# Nanobody designs against L-dopachrome isomerase

Target, L-dopachrome isomerase from Marasmiineae (possibly one domain of it): MPIIELTTNVKAPDAKAFTTALSQKSAEILGMTKYVTVTYKYDESMIFGGTYDPAFTMNVLTVLGIPTEKNAGFSQGFFEFFEKELGVPNDRGYIVFNDPGADRLGYKGTTFNIILASMPSRD

Starting nanobody, numbered sequentially along the chain like the target: EVQLVESGGGLVQTGDSLRLSCAASGSLEVFRLMAWFRQAPGKQRELVARVSADGRTKYADFAKVRFTISRDTAKQTVYLQMSSLRPEDTAVYYCAVIQFPDAYWGQGTQVTVSS

Computed backbone of the complex, before any changes:
């Protein structure tokens, strides 16, 4: 379920290949058995620390809770991936781990809180 | 695939306490929610309590004062401590693990509270 929103001033030569790799890597880092949703935005005008050198910001969004003791490991995995794939140094990005709560996520025309209360049995 | 093993149900008297346990195993994700639901005869299944991956809890209104959900993350086990039981708490209690979009359910454990 996590949603990854990446913004960077580094242009990926093949955006779909990049988002596929990020989706798979994100699942590995986050300990998921299914693919995660990823959006990638290229913004050539992104300024970070007063320069236009390679940089990123990213949101990791979930409504099932993010175990805070695991965030450092998640951060390390993502920063290593972006240094390798985008050439961004590990001091030129921020990752926000967000949990707005199940009553603030829409899915299937309703809220996730309502869906959780009525989920059917699976044998 | 996730398997759930529930225990702790039984026949008790009004005012008694009871502790339900649910051990989860299999393909467990970091971002999982664990919950207790109940279903009384002729009624729809309803949430009792849930605990998210970061330990935050939520309770149904009827459960807020008398029931406590907790977990042991090392054992992948969730508990429901029920106190001051009443005849209206009589139901089958189900453990659930939610790894969206999938939900996994135990077979249920019967709790019967006599007057």
């Amino acid at each position: 379920m996590p949603i990854i929103e990446l913004t960077t001033n580094v242009k990926a030569p093949d955006a779909k290949a990049f988002t596929t790799a990020l989706s798979q890597k994100s699942a590995e880092i986050l300990g998921m058995t299914k693919y995660v949703t990823v959006t990638y935005k290229y913004d050539e005008s992104m300024i970070f620390g007063g320069t236009y050198d390679p940089a990123f910001t990213m949101n990791v969004l979930t409504v099932l809770g993010i175990p805070t003791e695991k965030n450092a490991g998640f951060s390390q995995g993502f920063f290593e991936f972006f240094e390798k794939e985008l050439g961004v140094p590990n001091d030129r990005g921020y990752i926000v781990f967000n949990d707005p709560g199940a009553d603030r996520l829409g899915y299937k025309g309703t809220t996730f809180n309502i869906i959780l209360a009525s989920m059917p049995s699976r044998d | 695939e996730v398997q759930l093993v529930e225990s702790g149900g039984g026949l008790v008297q009004t005012g008694d306490s009871l502790r339900l346990s649910c051990a989860a195993s299999g393909s467990l994700e970091v971002f999982r929610l664990m919950a207790w639901f109940r279903q009384a005869p002729g009624k729809q299944r309803e949430l009792v309590a849930r605990v998210s991956a970061d330990g935050r809890t939520k309770y149904a209104d009827f459960a807020k004062v008398r029931f406590t959900i907790s977990r042991d993350t090392a054992k992948q086990t969730v508990y429901l401590q029920m106190s001051s039981l009443r005849p209206e708490d009589t139901a089958v209690y189900y453990c659930a693990v939610i790894q969206f979009p999938d939900a996994y359910w135990g077979q249920g454990t019967q709790v019967t509270v006599s007057s």

Every structure and binding effect described here is computed rather than measured.

## The CDR1 and CDR3 side chains

What does V30→S + I98→L do to the starting nanobody? The result is a predicted loss, so the start remains the current lead. In CDR1, V30 rests against target P67 and K70, while I98 in CDR3 lies on target L116 and M119. Serine offers less nonpolar surface and leucine branches differently, but the model cannot place this design reliably, leaving the cause open.

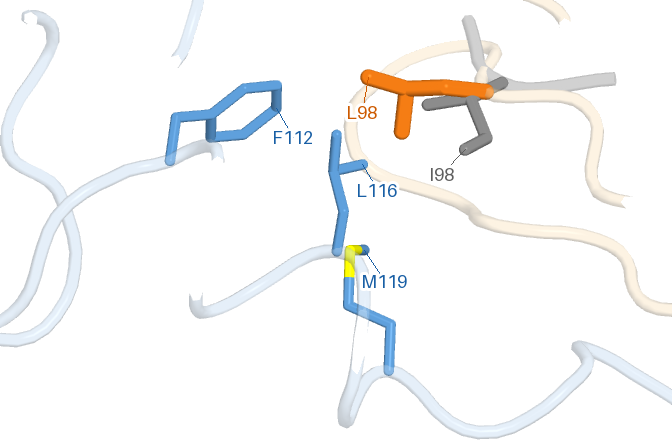
I98→L near target F112, L116 and M119, with the old side chain gray, the new one orange and target residues blue. These views use one predicted model apiece and draw its polar contacts as dashes; a bond that most other predictions lack is treated as absent in the text.

How does V30→T + I98→V compare? It is less likely to bind, by the model, and its position is uncertain. Both edits preserve branching near the backbone, but threonine brings a hydroxyl toward target P67, and valine may fall short of target L116 and M119.

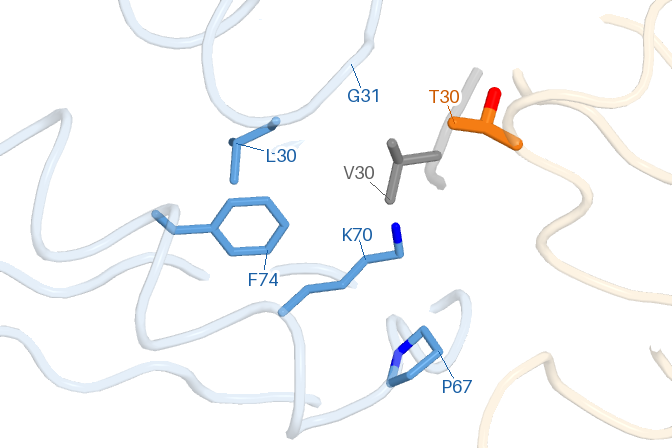
V30→T beside target L30, P67, K70 and F74.

What about E29→I alone, in CDR1? It is expected to reduce affinity. E29 touches target M32 and hydrogen-bonds to both the backbone and side chain of target T33. No dependable structure emerges, but isoleucine's side chain cannot hydrogen-bond, a plausible reason for the loss.

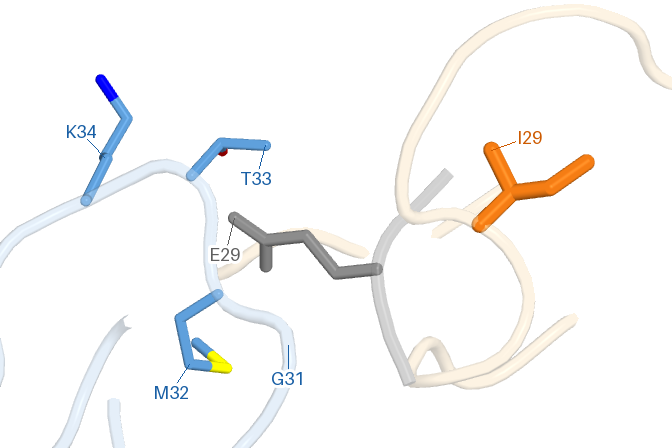
E29→I laid onto the earlier design's pose, near target M32, T33 and K34.

Where does S52→Q + F100→Y rank? It ranks worse, with no settled binding mode. S52 in CDR2 only grazes target L64 and G65, whereas F100 in CDR3 nestles against target M1, Y107 and F112. Either the longer glutamine or tyrosine's added hydroxyl could be hard to accommodate.

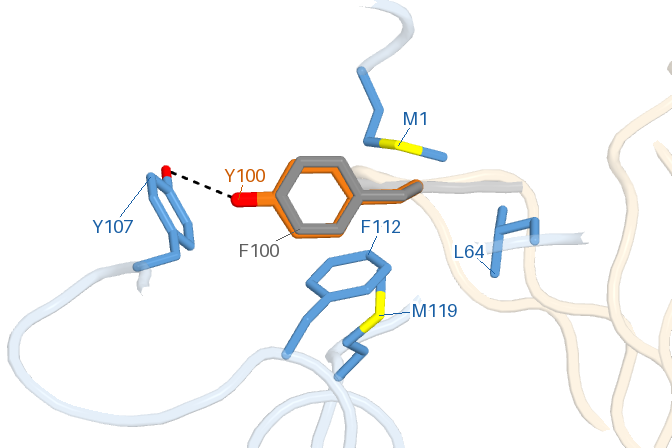
F100→Y among target M1, Y107 and F112.

What follows from E29→Y + A103→V? The model predicts a loss and gives no trustworthy placement. Tyrosine replaces the carboxylate beside target T33 with a bulky ring, and valine may crowd target M119, which A103 in CDR3 touches.

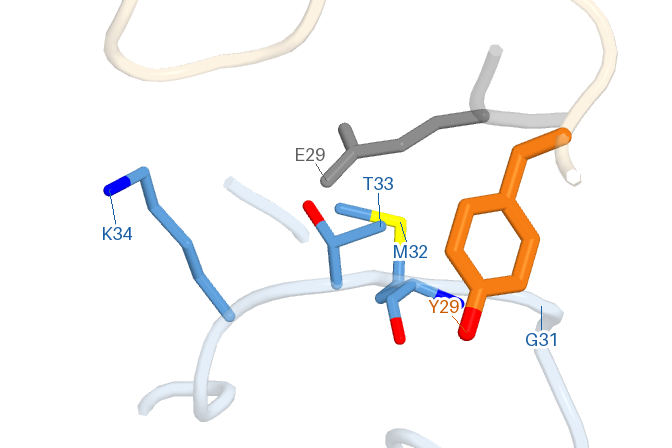
E29→Y laid onto the earlier design's pose, beside target M32, T33 and K34.

How does A53→F + F100→G fare? It ranks worse, and its geometry is unresolved. A53 in CDR2 forms a backbone-to-backbone hydrogen bond with target L64 and sits against target G65 and P67, where a ring may not fit. Glycine meanwhile removes the ring that meets target Y107 and F112.

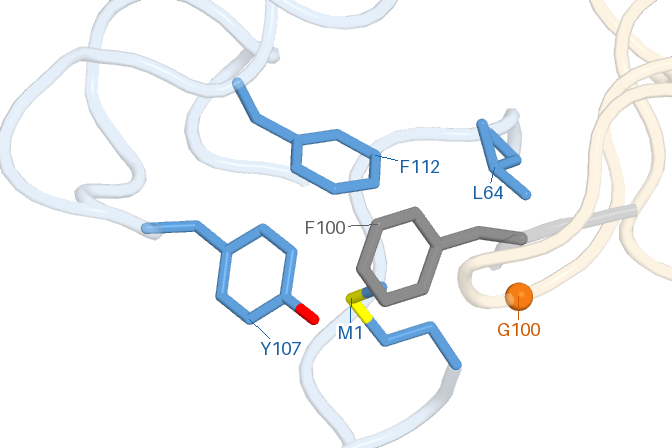
F100→G near target M1, Y107 and F112.

## Around target L64 and N113

What is the effect of S52→N + K58→Y, both in CDR2? This design is more likely to bind, by the model, and becomes the current lead. N52 packs against target L64, which serine only brushed. Y58 keeps lysine's hydrogen bond to target N113 and also leans against that residue. The closer fit probably helps, though neither edit is tested alone.

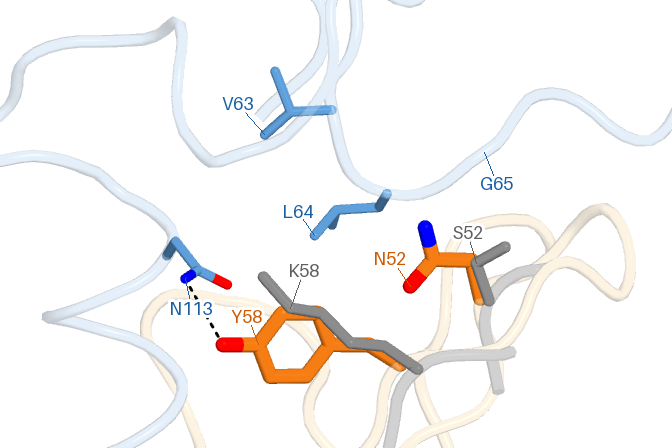
S52→N and K58→Y with target V63, L64, G65 and N113.

What happens with F31→D in CDR1? It ranks worse than the current lead. F31 spans target P2, L30, M32, G65 and I66, whereas aspartate reaches only M32. A short, charged side chain appears ill suited to this largely nonpolar patch.

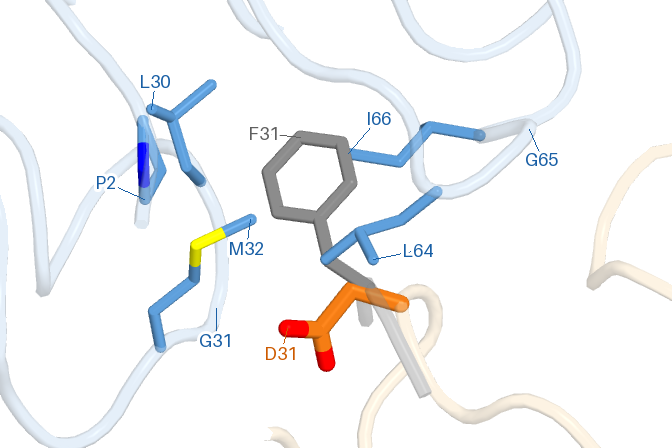
F31→D near target P2, L30, M32, G65 and I66.

How does E29→A + N52→S + Y58→K compare? It is expected to reduce affinity, and the model is unsure where it sits. The CDR2 edits restore the residues that made less contact with target L64 and N113, while alanine removes the carboxylate beside target T33. Both changes could contribute.

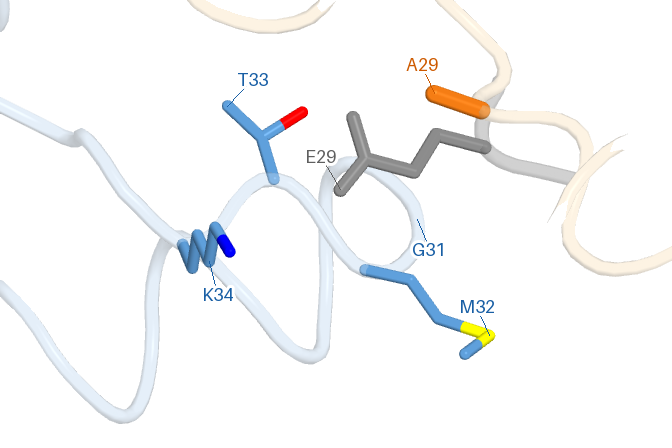
E29→A beside target G31, M32, T33 and K34.

What comes of D54→Y + R56→P + A103→I? It brings a large predicted loss, with no reliable structure. In CDR2, D54 touches target G65 and lies near the like-charged target D99, while R56 forms a salt bridge with D99. Proline cannot make that bridge and restricts the backbone. Added bulk near target G65 and M119 may compound the problem.

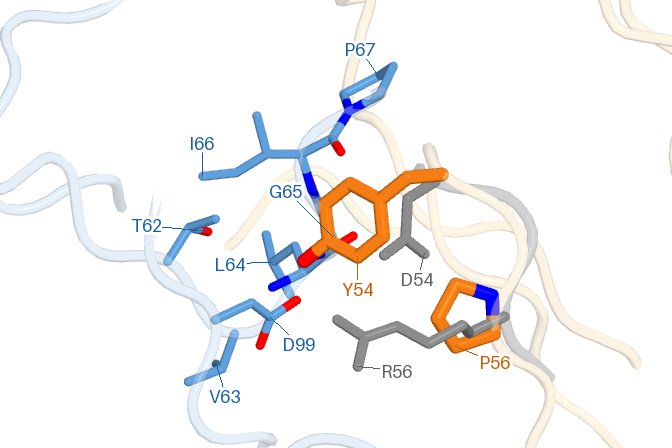
D54→Y and R56→P laid onto the earlier design's pose, near target L64, G65 and D99.

What does L33→I do in CDR1? It is expected to enhance affinity and becomes the current lead. Both side chains lie against target L64 and L116, and the binder's R56 loses its salt bridge to target D99. The contacts do not explain the gain, although isoleucine's shape may fit better.

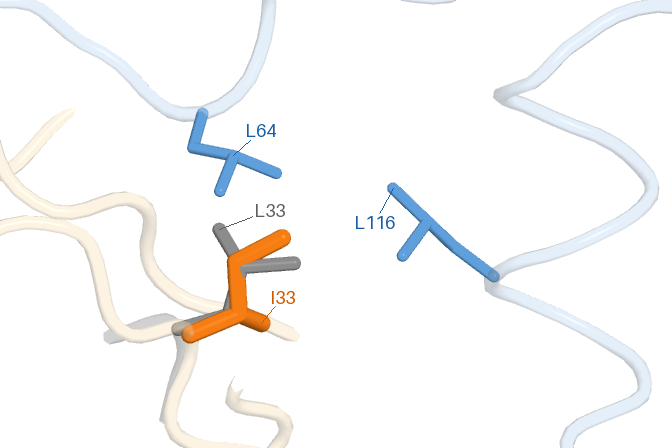
L33→I beside target L64 and L116.

## The target loops at G31–K34 and V63–P67

Where does E29→R + D54→P land? It ranks far worse and cannot be positioned with confidence. Arginine replaces the hydrogen-bonding glutamate at target T33 and brings positive charge near target K34. Proline may distort CDR2 where D54 touches target G65 and I66.

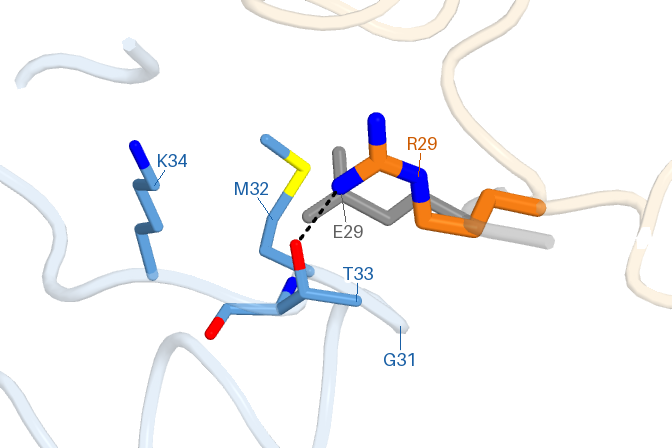
E29→R near target M32, T33 and K34.

How does F31→L + R32→N + D54→G fare? It gives a predicted gain and takes over as the current lead. L31 keeps target M32, L64 and P67 but gives up the ring's wider reach, including target P2, L30 and F74. N32 grazes target L64, where R32 had no steady contact. G54 only skims the target loop, but removes a negative charge near target D99.

Elsewhere, the binder's N52 gains hydrogen bonds to target D99 and the backbone of target V63, and R50 settles against target L116, while V30 leaves target L30. Less repulsion and a reseated CDR2 could explain the gain, but no single edit can be credited.

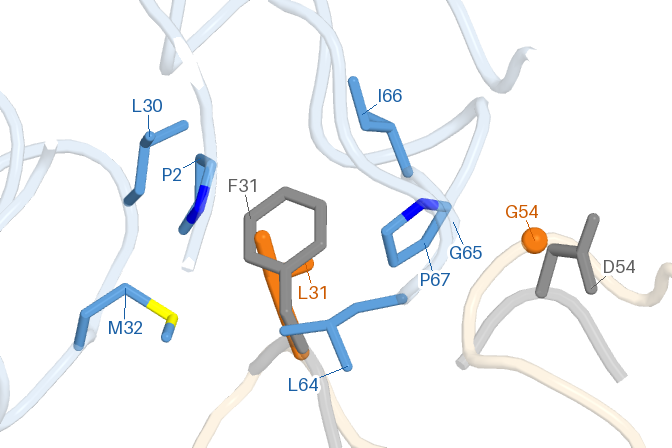
F31→L and D54→G with target M32, L64, G65, I66 and P67.

What does E29→A + I33→L change? The design is less likely to bind, by the model. A29 merely brushes target G31, losing glutamate's contact with target M32, its hydrogen bonds to target T33 and its salt bridge with target K34. L33 still meets target L64 and L116, but it reverses an earlier predicted gain, so both edits may carry a cost.

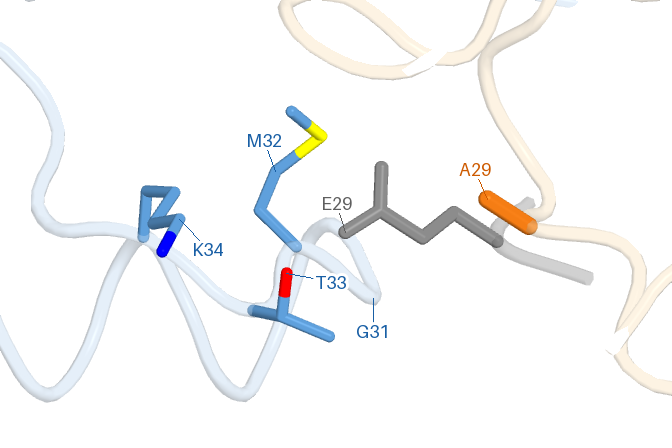
E29→A with target G31, M32, T33 and K34.

## The patch around target L116 and the neighboring loops

What does I98→L do on its own? It ranks worse. Leucine still touches target L116 and M119, and the binder's framework F37 gains contact with M119. However, F100 loses target I115 and M119, and E29 loses its bridge to target K34. The altered branching may shift how neighboring residues sit.

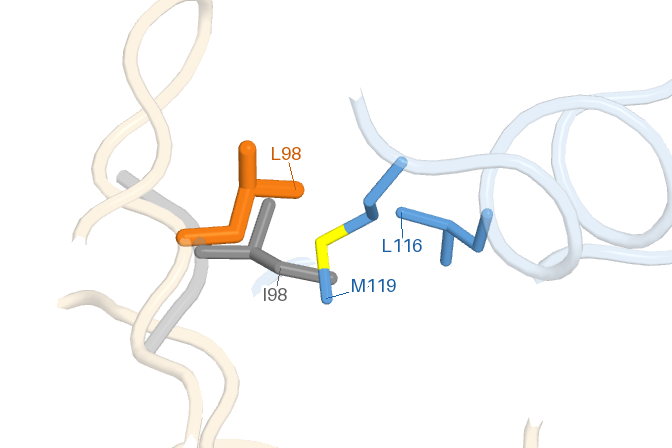
I98→L against target L116 and M119.

How does L28→I + V30→I + A53→S compare? It ranks about the same, and the current lead stays. CDR1 position 28 has no steady contact either way, and I30 reaches target F74 where V30 touched target G31. S53 preserves the backbone bond to target L64 and the contact with target P67. The binder's E29 loses target M32 and K34, perhaps offsetting any benefit.

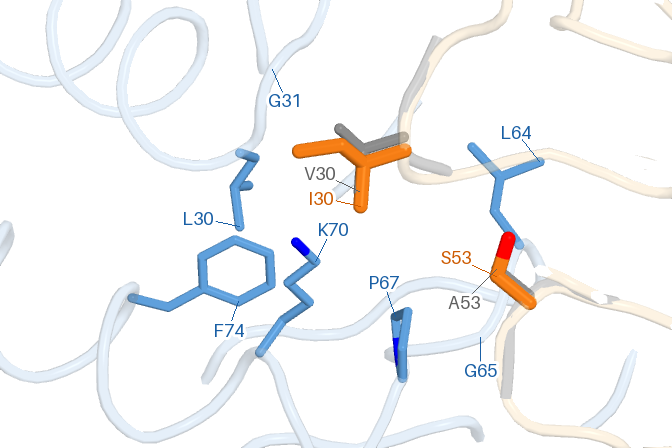
V30→I and A53→S near target G31, L64, P67 and F74.

What results from G54→Y + I98→G + F100→L? The design is far less likely to bind, by the model, and has no credible placement. Glycine removes the side chain lying on target L116 and M119. Leucine replaces the ring that meets target M1, Y107, F112, I115 and M119, and tyrosine may crowd the loop at target G65. Their separate effects are unknown.

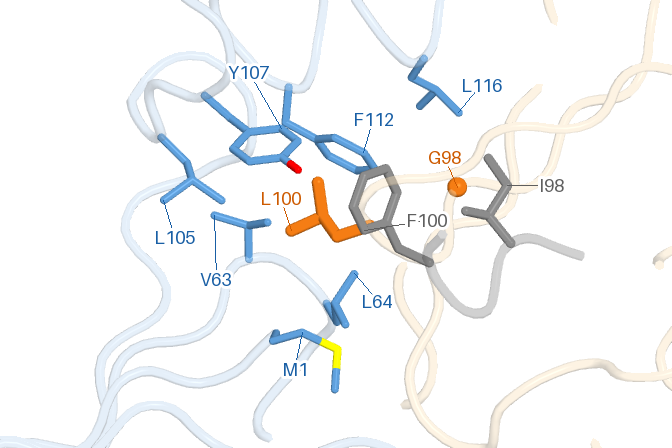
F100→L and I98→G near target M1, Y107, F112 and L116.

## What this target wants from a binder

The best design carries F31→L + R32→N + L33→I + S52→N + D54→G + K58→Y. It ranks far better than the start, and the model is confident in its interface.

Its sequence: EVQLVESGGGLVQTGDSLRLSCAASGSLEVLNIMAWFRQAPGKQRELVARVNAGGRTYYADFAKVRFTISRDTAKQTVYLQMSSLRPEDTAVYYCAVIQFPDAYWGQGTQVTVSS

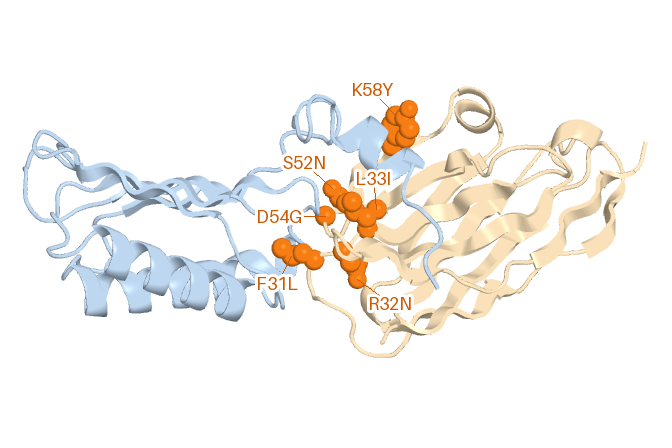
The final complex, with the target pale blue, the binder pale orange and side chains that differ from the start as orange spheres.

The predictions favor nonpolar side chains of specific shape at the center. Isoleucine outranks leucine at binder position 33, against target L64 and L116, and at 98, against target L116 and M119. Binder F100 covers the patch around target Y107 and F112, and every design replacing it ranks worse, though always alongside other edits. Binder position 31 appears to need a hydrophobic residue beside target M32. The binder's A103 and framework F37 and W105 extend the contact across target A117, M119, P120 and S121.

Around this center, the predictions favor matched polar partners. The binder's E29 pairs with target T33 and K34, D102 with target K34, N52 and R56 with target D99, and R50 and Y58 with target N113. Small residues at binder positions 53 and 54 appear to suit the loop at target L64, where 53 makes a backbone hydrogen bond.

The predictions argue against replacing binder E29, putting aspartate at 31 or using leucine at 98. On weaker evidence from combined edits, they also discourage bulky rings or proline in CDR2 positions 53–56 and stripping the large side chains from CDR3.